# Mutating a minibinder against a Sphingomonas HIRAN domain-containing protein

The target is a HIRAN domain-containing protein from Sphingomonas.

Target sequence: MGCNDFSLPAVGEVYDNEDGTSRQDELRLLVPGDVLALVREPDNPHDRMAVAIFTARGVRVGYLRRDRAVWVGSKIDRGYPINVIVERVKGAHLQGAKLGLVMRVNMDGEEPELDEQPVRRAAA

Starting binder sequence: QEESEEEIRLRRRIKSLKNLLKIGLKYLRKLEKSGSHSKTSVRPFQFMYRNLKKKVKRVKRELEELRRERERRQ

A model of the two together, with the target as the first chain:
């Protein structure tokens, strides 16, 4: 039986939240395996299809790219059991670099698994 | 006596999932209070809340089983 986990990068990690909290500071606290939530923001004045990414501390750290937000958002709207964890924080090994987030996602109710290398999925 | 790495991981996951439940509930109440909510705007948060509750219950059960096994083995 195949595993349907996939990697998904965030966008918007370089900007601060409207309440002044720093997305970059929150990313520095994340480690692989930390639980994340994908949250629709239908009242977002810039994009009604926006899907925000929240940490367990309640801090937004970014958004899904628009094309992914439409697709993932439809799965959220249909009640799919989506599980998301941190795969890695890009730039964490470089002093002064802007940090990025890569998530590991499963939409079938299974826990996502972290791999040590890129995974080529077998056809189900 | 000591918690296993898996018990620690499950305990942390429960805490994180409970915090995410609070975030989801806060968002739902914010949407309801704004007066601009519709069934299509509220439903995703209702689904998220239900799925997270089911997950917390399942992970709590797994943790409890691991704790009972550890107590039996000392």
């Amino acid at each position: 039986m195949g595993c349907n986990d996939f990697s998904l990068p965030a966008v918007g990690e370089v900007y601060d939240n409207e309440d002044g909290t720093s997305r970059q500071d929150e990313l520095r606290l994340l480690v692989p395996g930390d639980v994340l939530a994908l949250v629709r923001e239908p009242d977002n004045p810039h994009d009604r299809m926006a899907v925000a990414i929240f940490t367990a501390r309640g801090v937004r750290v970014g958004y899904l790219r628009r094309d992914r937000a439409v697709w993932v958002g439809s799965k959220i709207d249909r009640g799919y059991p989506i599980n998301v964890i941190v795969e890695r924080v890009k730039g964490a090994h470089l002093q002064g670099a802007k940090l990025g987030l890569v998530m590991r996602v499963n939409m079938d109710g299974e826990e996502p698994e972290l791999d040590e290398q890129p995974v080529r999925r077998a056809a189900a | 006596q000591e918690e296993s790495e898996e018990e620690i991981r499950l305990r942390r996951r429960i805490k994180s999932l409970k915090n995410l439940l609070k975030i989801g509930l806060k968002y739902l109440r914010k949407l309801e209070k704004s007066g601009s909510h519709s069934k299509t705007s509220v439903r995703p948060f209702q689904f998220m809340y239900r799925n997270l509750k089911k997950k917390v219950k399942r992970v709590k059960r797994e943790l409890e089983e691991l704790r009972r096994e550890r107590e039996r083995r000392q």

All structures and binding outcomes here are computational estimates, and none has been measured.

## The contact faces of the two helices

Q: How does the starting binder respond to Leu20Arg in helix 1 and Lys55Pro in helix 2?

A: The mutant is far inferior by the score, so the start remains the running best. Binder Leu20 rests on target Val35, Ala37 and Ala56, and binder Lys55 lies against target Glu111, but the mutant cannot be placed reliably. A charge on a nonpolar patch and a proline within a helix are both plausible causes.

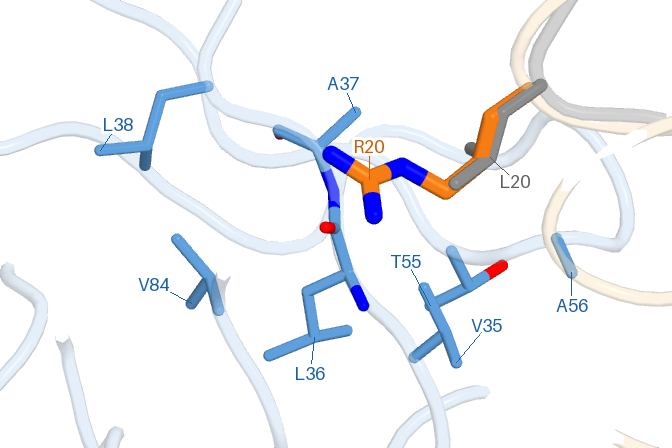
Leu20Arg overlaid on the earlier pose, with the old side chain gray, the new one orange, and target residues, including Val35, Ala37 and Ala56, blue. These views use one predicted model apiece and draw its polar contacts as dashes; the description keeps to bonds found in a majority of the models.

Q: What comes of Ser41Thr with Phe45Leu, both in helix 2?

A: By the score this pair is inferior, and it is dropped. Binder Ser41 only grazes target Pro42, while binder Phe45 sits on target Val39. The mutant's position is uncertain. Leucine may cover the valine less fully, or branched threonine may suit the helix poorly.

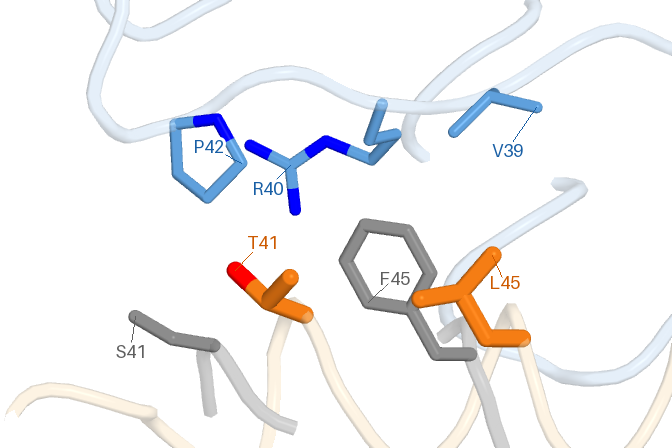
Phe45Leu and Ser41Thr beside target Val39, Arg40 and Pro42.

Q: What does Thr40Glu do in helix 2?

A: It scores about level with the running best and is not kept. Neither side chain holds a lasting contact with the target, which probably explains why the charge is tolerated. Elsewhere, binder Asn51 comes to touch target Pro81, without evident benefit.

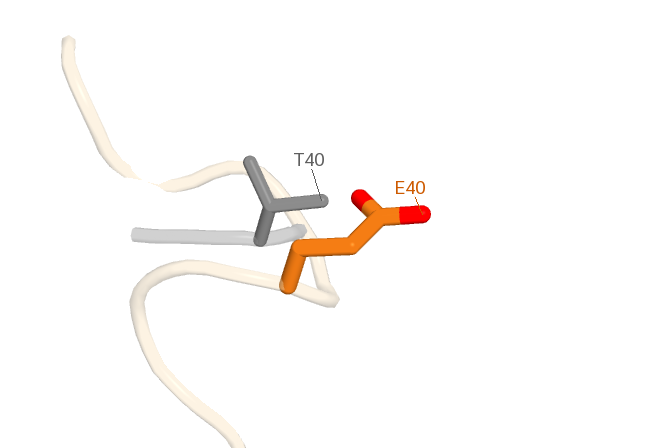
Thr40Glu, with no target residue near enough to draw.

Q: How do Leu17Pro and Leu20Phe fare together in helix 1?

A: They are inferior by the score and are discarded. Binder Leu17 brushes target Val35, part of the nonpolar patch under binder Leu20, and no dependable complex is predicted once both change. Proline lacks the backbone hydrogen that a helix needs, and the phenyl ring may be too bulky, so either could be responsible.

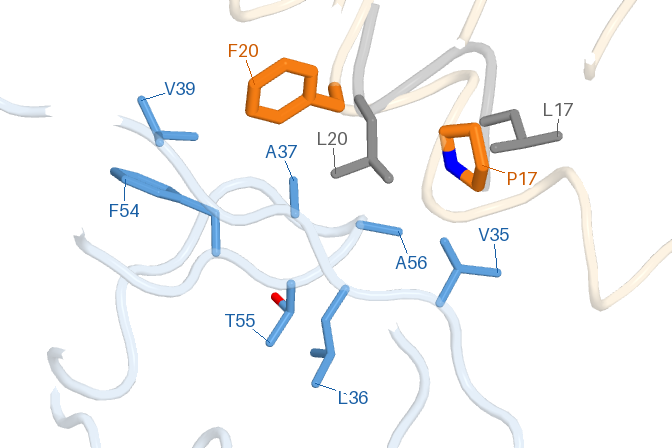
Leu20Phe and Leu17Pro superimposed on the earlier pose, near target Val35, Ala37, Phe54 and Ala56.

Q: What is the effect of Lys55Gln in helix 2?

A: This mutant is superior by the score and becomes the running best. Where lysine leans on target Glu111, glutamine lies against target Asn83 and hydrogen bonds to it. Binder Met48 also meets target Val39, and binder Asn51 touches target Pro81 and hydrogen bonds to the backbone of target Ile82. An amide can both donate and accept hydrogen bonds, and pairing two of them may settle this stretch of helix onto the target.

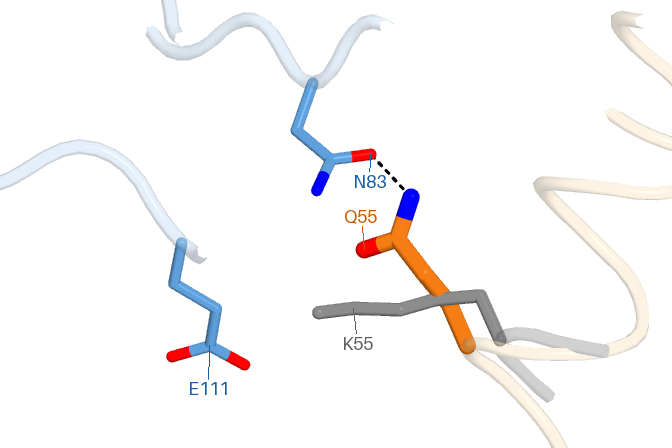
Lys55Gln with target Asn83 and Glu111.

Q: With Gln55 in place, what follows from Ile23Val in helix 1 and Phe45Met in helix 2?

A: The score is essentially unchanged, and neither mutation is retained. Valine keeps isoleucine's contact with target Gly58. Methionine only skims target Val39, and binder Met48 loses its contact there. Lighter packing at this spot seems tolerable, although the two mutations could be offsetting each other.

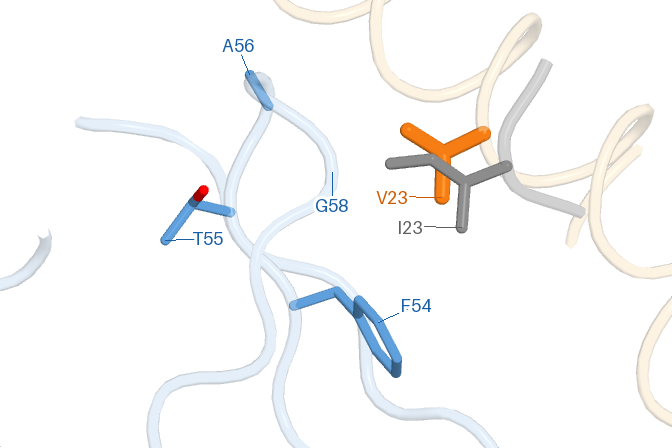
Ile23Val near target Phe54, Thr55, Ala56 and Gly58.

Q: And Ile23Tyr, at the same helix 1 position?

A: Tyrosine is inferior by the score, so isoleucine stays. Its contact with target Gly58 gives way to an arrangement too uncertain to interpret. Packing against glycine means lying close to the target's backbone, where there may be room for isoleucine or valine but not for a large ring.

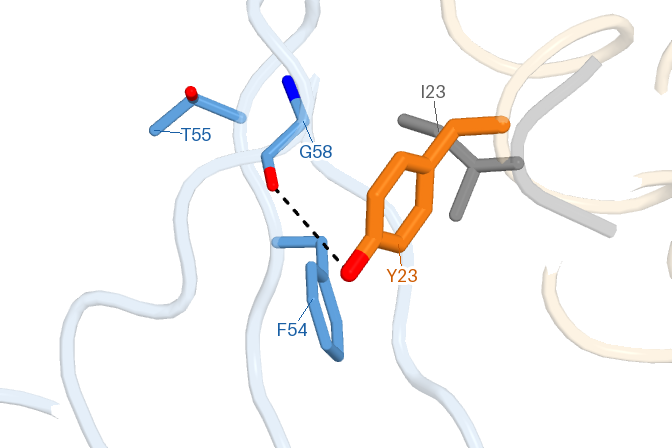
Ile23Tyr near target Phe54, Thr55 and Gly58.

Q: What happens when helix 2 takes Asn51Asp and Arg58Tyr?

A: The result is far inferior by the score and is set aside. Binder Asn51 touches target Pro81 and hydrogen bonds to target Asn83 and the Ile82 backbone, whereas binder Arg58 scarcely reaches target Gly109. The mutant has no trustworthy placement. Aspartate keeps asparagine's shape but is charged and cannot donate a hydrogen bond from its side chain. That is a likely cause, though the tyrosine may contribute.

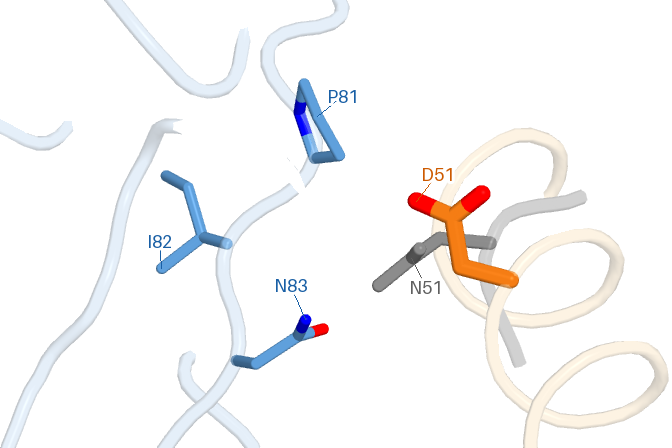
Asn51Asp with target Pro81, Ile82 and Asn83.

## The loop, the helix flanks and the nonpolar patch

Q: How does Ser36Lys in the loop perform alongside Lys54Arg in helix 2?

A: The pair is superior by the score, and both join the running best. Neither position holds a steady target contact before or after, so the contacts do not explain the gain, and neither mutation can take sole credit.

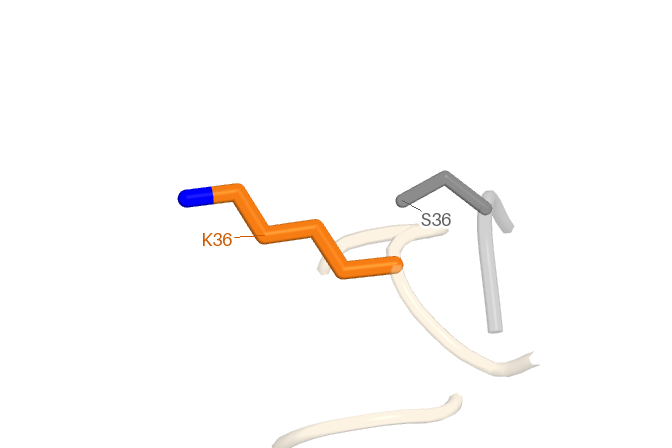
Ser36Lys, with no target residue within drawing range.

Q: What results from Leu20Val in helix 1 plus Val59Ala in helix 2?

A: This mutant is inferior by the score and goes no further. Binder Val20 still reaches target Val35, Ala37 and Ala56, and binder position 59 has no stable contact in either form. On target Val35, binder Ser16 replaces binder Arg13, while binder Pro44 gains target Ile76. The shorter valine may fill the patch less snugly, or alanine may weaken the binder's own packing.

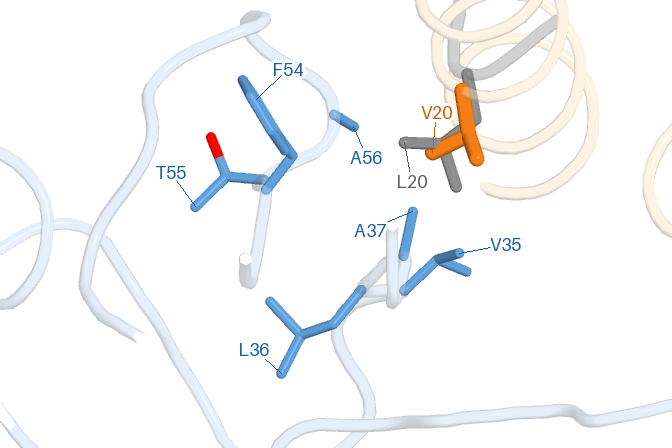
Leu20Val among target Val35, Leu36, Ala37 and Ala56.

Q: Where do Asn19Val in helix 1 and Phe47Ile in helix 2 leave the design?

A: They leave it far inferior by the score, and the running best stands. Binder Asn19 lies on target Ala56, and binder Phe47 spreads over target Asp77, Arg78 and Gly79. The mutant's contacts cannot be read with confidence. Isoleucine may fail to replace a flat ring across the end of a target helix, and valine removes an amide capable of hydrogen bonding.

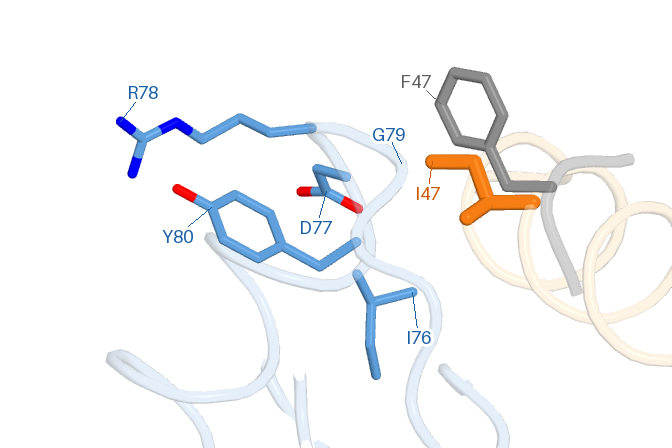
Phe47Ile laid over the earlier pose, by target Asp77, Arg78 and Gly79.

Q: What does Leu21Ile do in helix 1?

A: By the score it is superior, and it is carried forward. Neither isomer steadily touches the target. However, binder Asn19 regains a hydrogen bond to the backbone of target Ala56, binder Ile23 reaches target Phe54, and binder Tyr27 meets target Glu41. The effect therefore looks indirect, perhaps through a shift in how helix 1 sits.

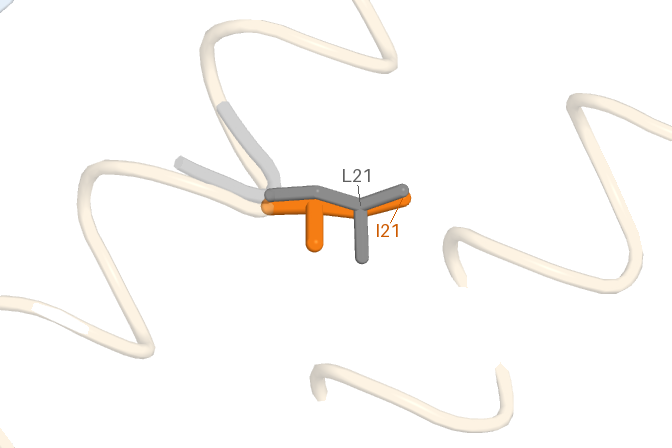
Leu21Ile, with no target residue close enough to show.

Q: What about Ser38Asn in the loop?

A: The mutant roughly ties with the running best and is not adopted. Both side chains are small and polar, and neither engages the target consistently, so the interface probably feels little difference.

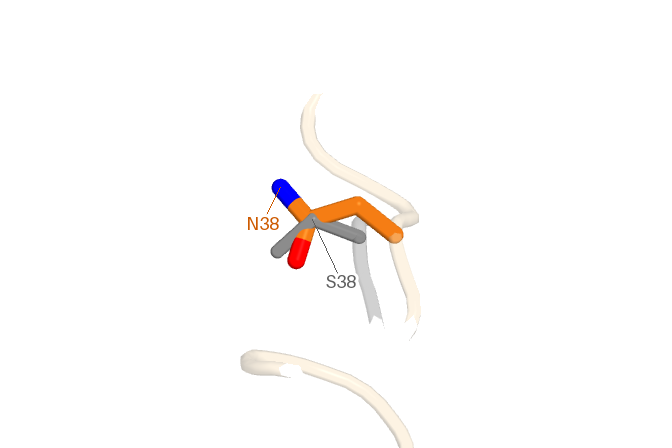
Ser38Asn, with no target residue near enough to appear.

## Around target Arg40, Phe54 and Asn83

Q: How do Pro44Ser and Gln55Ala, both in helix 2, compare with the running best?

A: They are far inferior by the score and are left behind. Binder Pro44 sits against target Arg40, and binder Gln55 hydrogen bonds to target Asn83, but the mutant finds no convincing position. Alanine cannot make that bond and serine lacks proline's nonpolar ring, so either loss could matter.

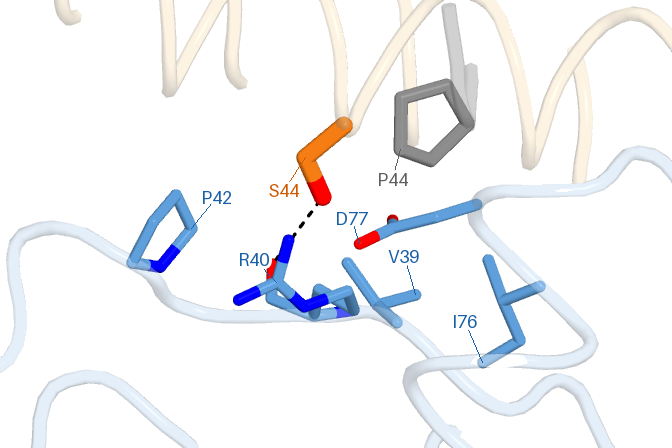
Pro44Ser near target Arg40, Ile76 and Asp77.

Q: What happens when Ile23Val returns in helix 1, now with Lys36His in the loop?

A: This combination is superior by the score and becomes the running best. Isoleucine touches target Phe54, Ala56 and Gly58, while valine keeps only the first. Histidine lies against target Asp43, as the lysine does by this stage. Binder Tyr27 adds packing on that aspartate, and binder Asn19 loses its hydrogen bond to target Ala56. A smaller side chain may let helix 1 settle toward target Asp43, but valine brings no net gain when paired with Phe45Met, so the histidine or the changed background may matter instead.

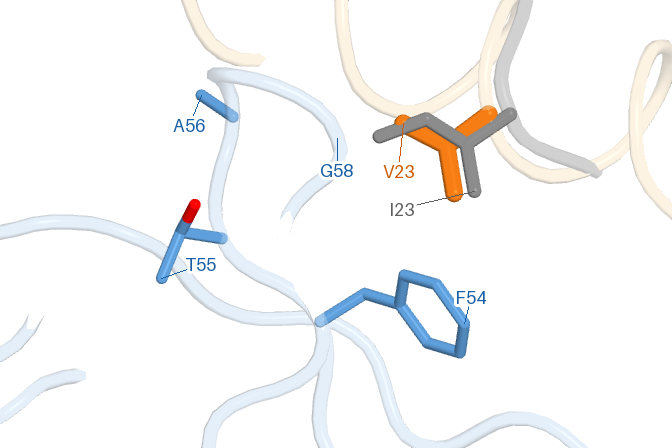
Ile23Val with target Phe54, Thr55, Ala56 and Gly58.

Q: How does Pro44Ser fare with Glu71Leu, at the far end of helix 2?

A: The score marks this mutant as far inferior, and it is dropped. Proline's packing on target Arg40 and Ile76 is exchanged for a serine hydrogen bond to target Asp77. Binder Tyr27 also loses its contacts with target Glu41 and Asp43, including a hydrogen bond to the latter. Binder position 71 makes no lasting contact either way. Suspicion falls on Pro44Ser, since both mutants carrying it do badly, although it is never tested alone.

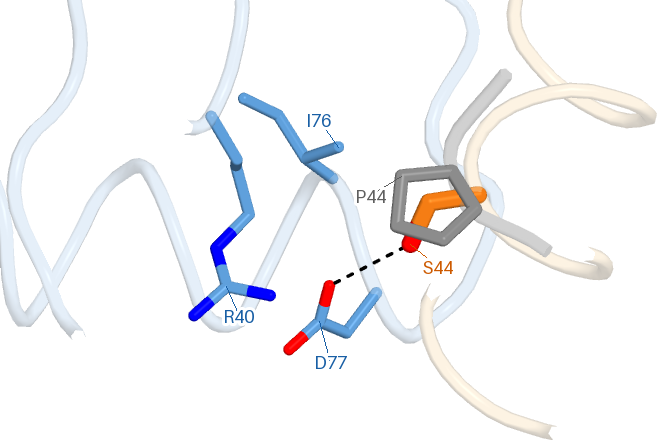
Pro44Ser beside target Arg40, Ile76 and Asp77.

Q: What is the effect of Asn51Tyr in helix 2?

A: It is far inferior by the score, so asparagine stays. The amide fits against target Pro81 while hydrogen bonding to target Ile82 and Asn83, whereas tyrosine yields no reliable complex. The ring is probably too large to reproduce that geometry. Together with the aspartate mutant, this suggests that both size and hydrogen bonding count here.

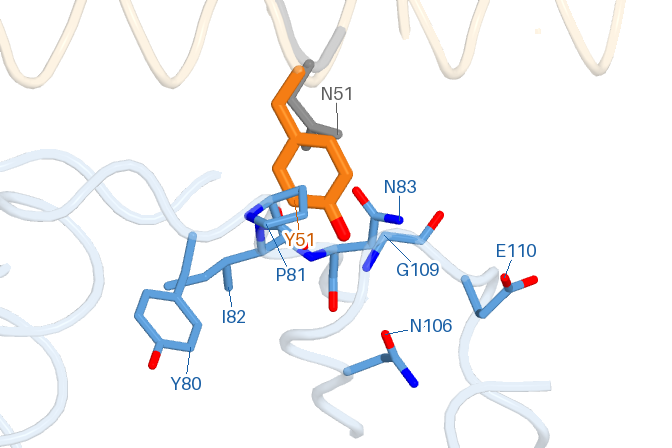
Asn51Tyr overlaid on the earlier pose, near target Pro81, Ile82 and Asn83.

## The interface as a whole

The overall best design carries Leu21Ile, Ile23Val, Ser36His (by way of lysine), Lys54Arg and Lys55Gln. It is far superior to the start by the score, and its interface is predicted with confidence.

Its sequence: QEESEEEIRLRRRIKSLKNLIKVGLKYLRKLEKSGHHSKTSVRPFQFMYRNLKRQVKRVKRELEELRRERERRQ

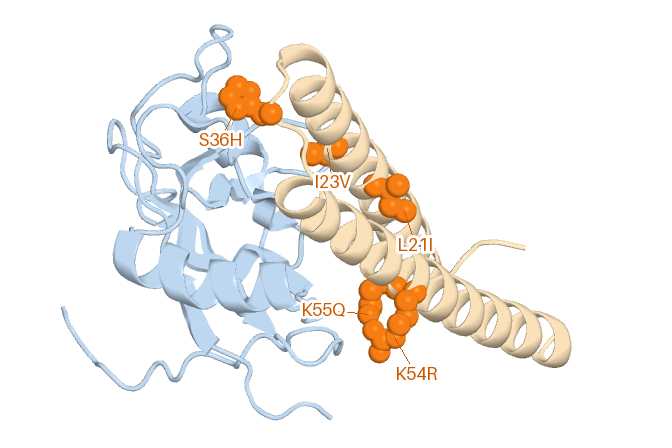
The whole final complex, with the target pale blue, the binder pale orange, and side chains that differ from the start as orange spheres.

On binder helix 1, the predictions favor a medium-sized nonpolar side chain, Leu20, over target Val35, Leu36, Ala37 and Ala56, and a compact one at position 23 beside target Phe54. Binder Tyr27 covers target Val39, Glu41 and Phe54 and hydrogen bonds to target Asp43. Salt bridges flank this packing, from binder Arg13 to target Glu111 and from binder Lys30 to target Asp43, though that lysine also lies near the like charge of target Arg60. Away from the contact face, isoleucine is preferred to leucine at position 21.

On binder helix 2, they favor Pro44 against target Arg40 and Ile76, nonpolar side chains at binder positions 45 and 48 over target Val39, and probably an aromatic ring at binder position 47 over target Arg78 and Gly79. Single mutations support the binder amides Asn51 and Gln55 along the target's Pro81 to Asn83 stretch. In the best design, binder Arg54, Gln55 and Arg58 all hydrogen bond to the backbone of target Gly109, and the last also forms a salt bridge with target Glu110.

The predictions disfavor tyrosine at binder positions 23 and 51. Less certainly, because the evidence comes from paired mutations, they argue against a charge at 20 or 51, resizing Leu20, replacing Pro44 or Phe47, and adding prolines within the helices.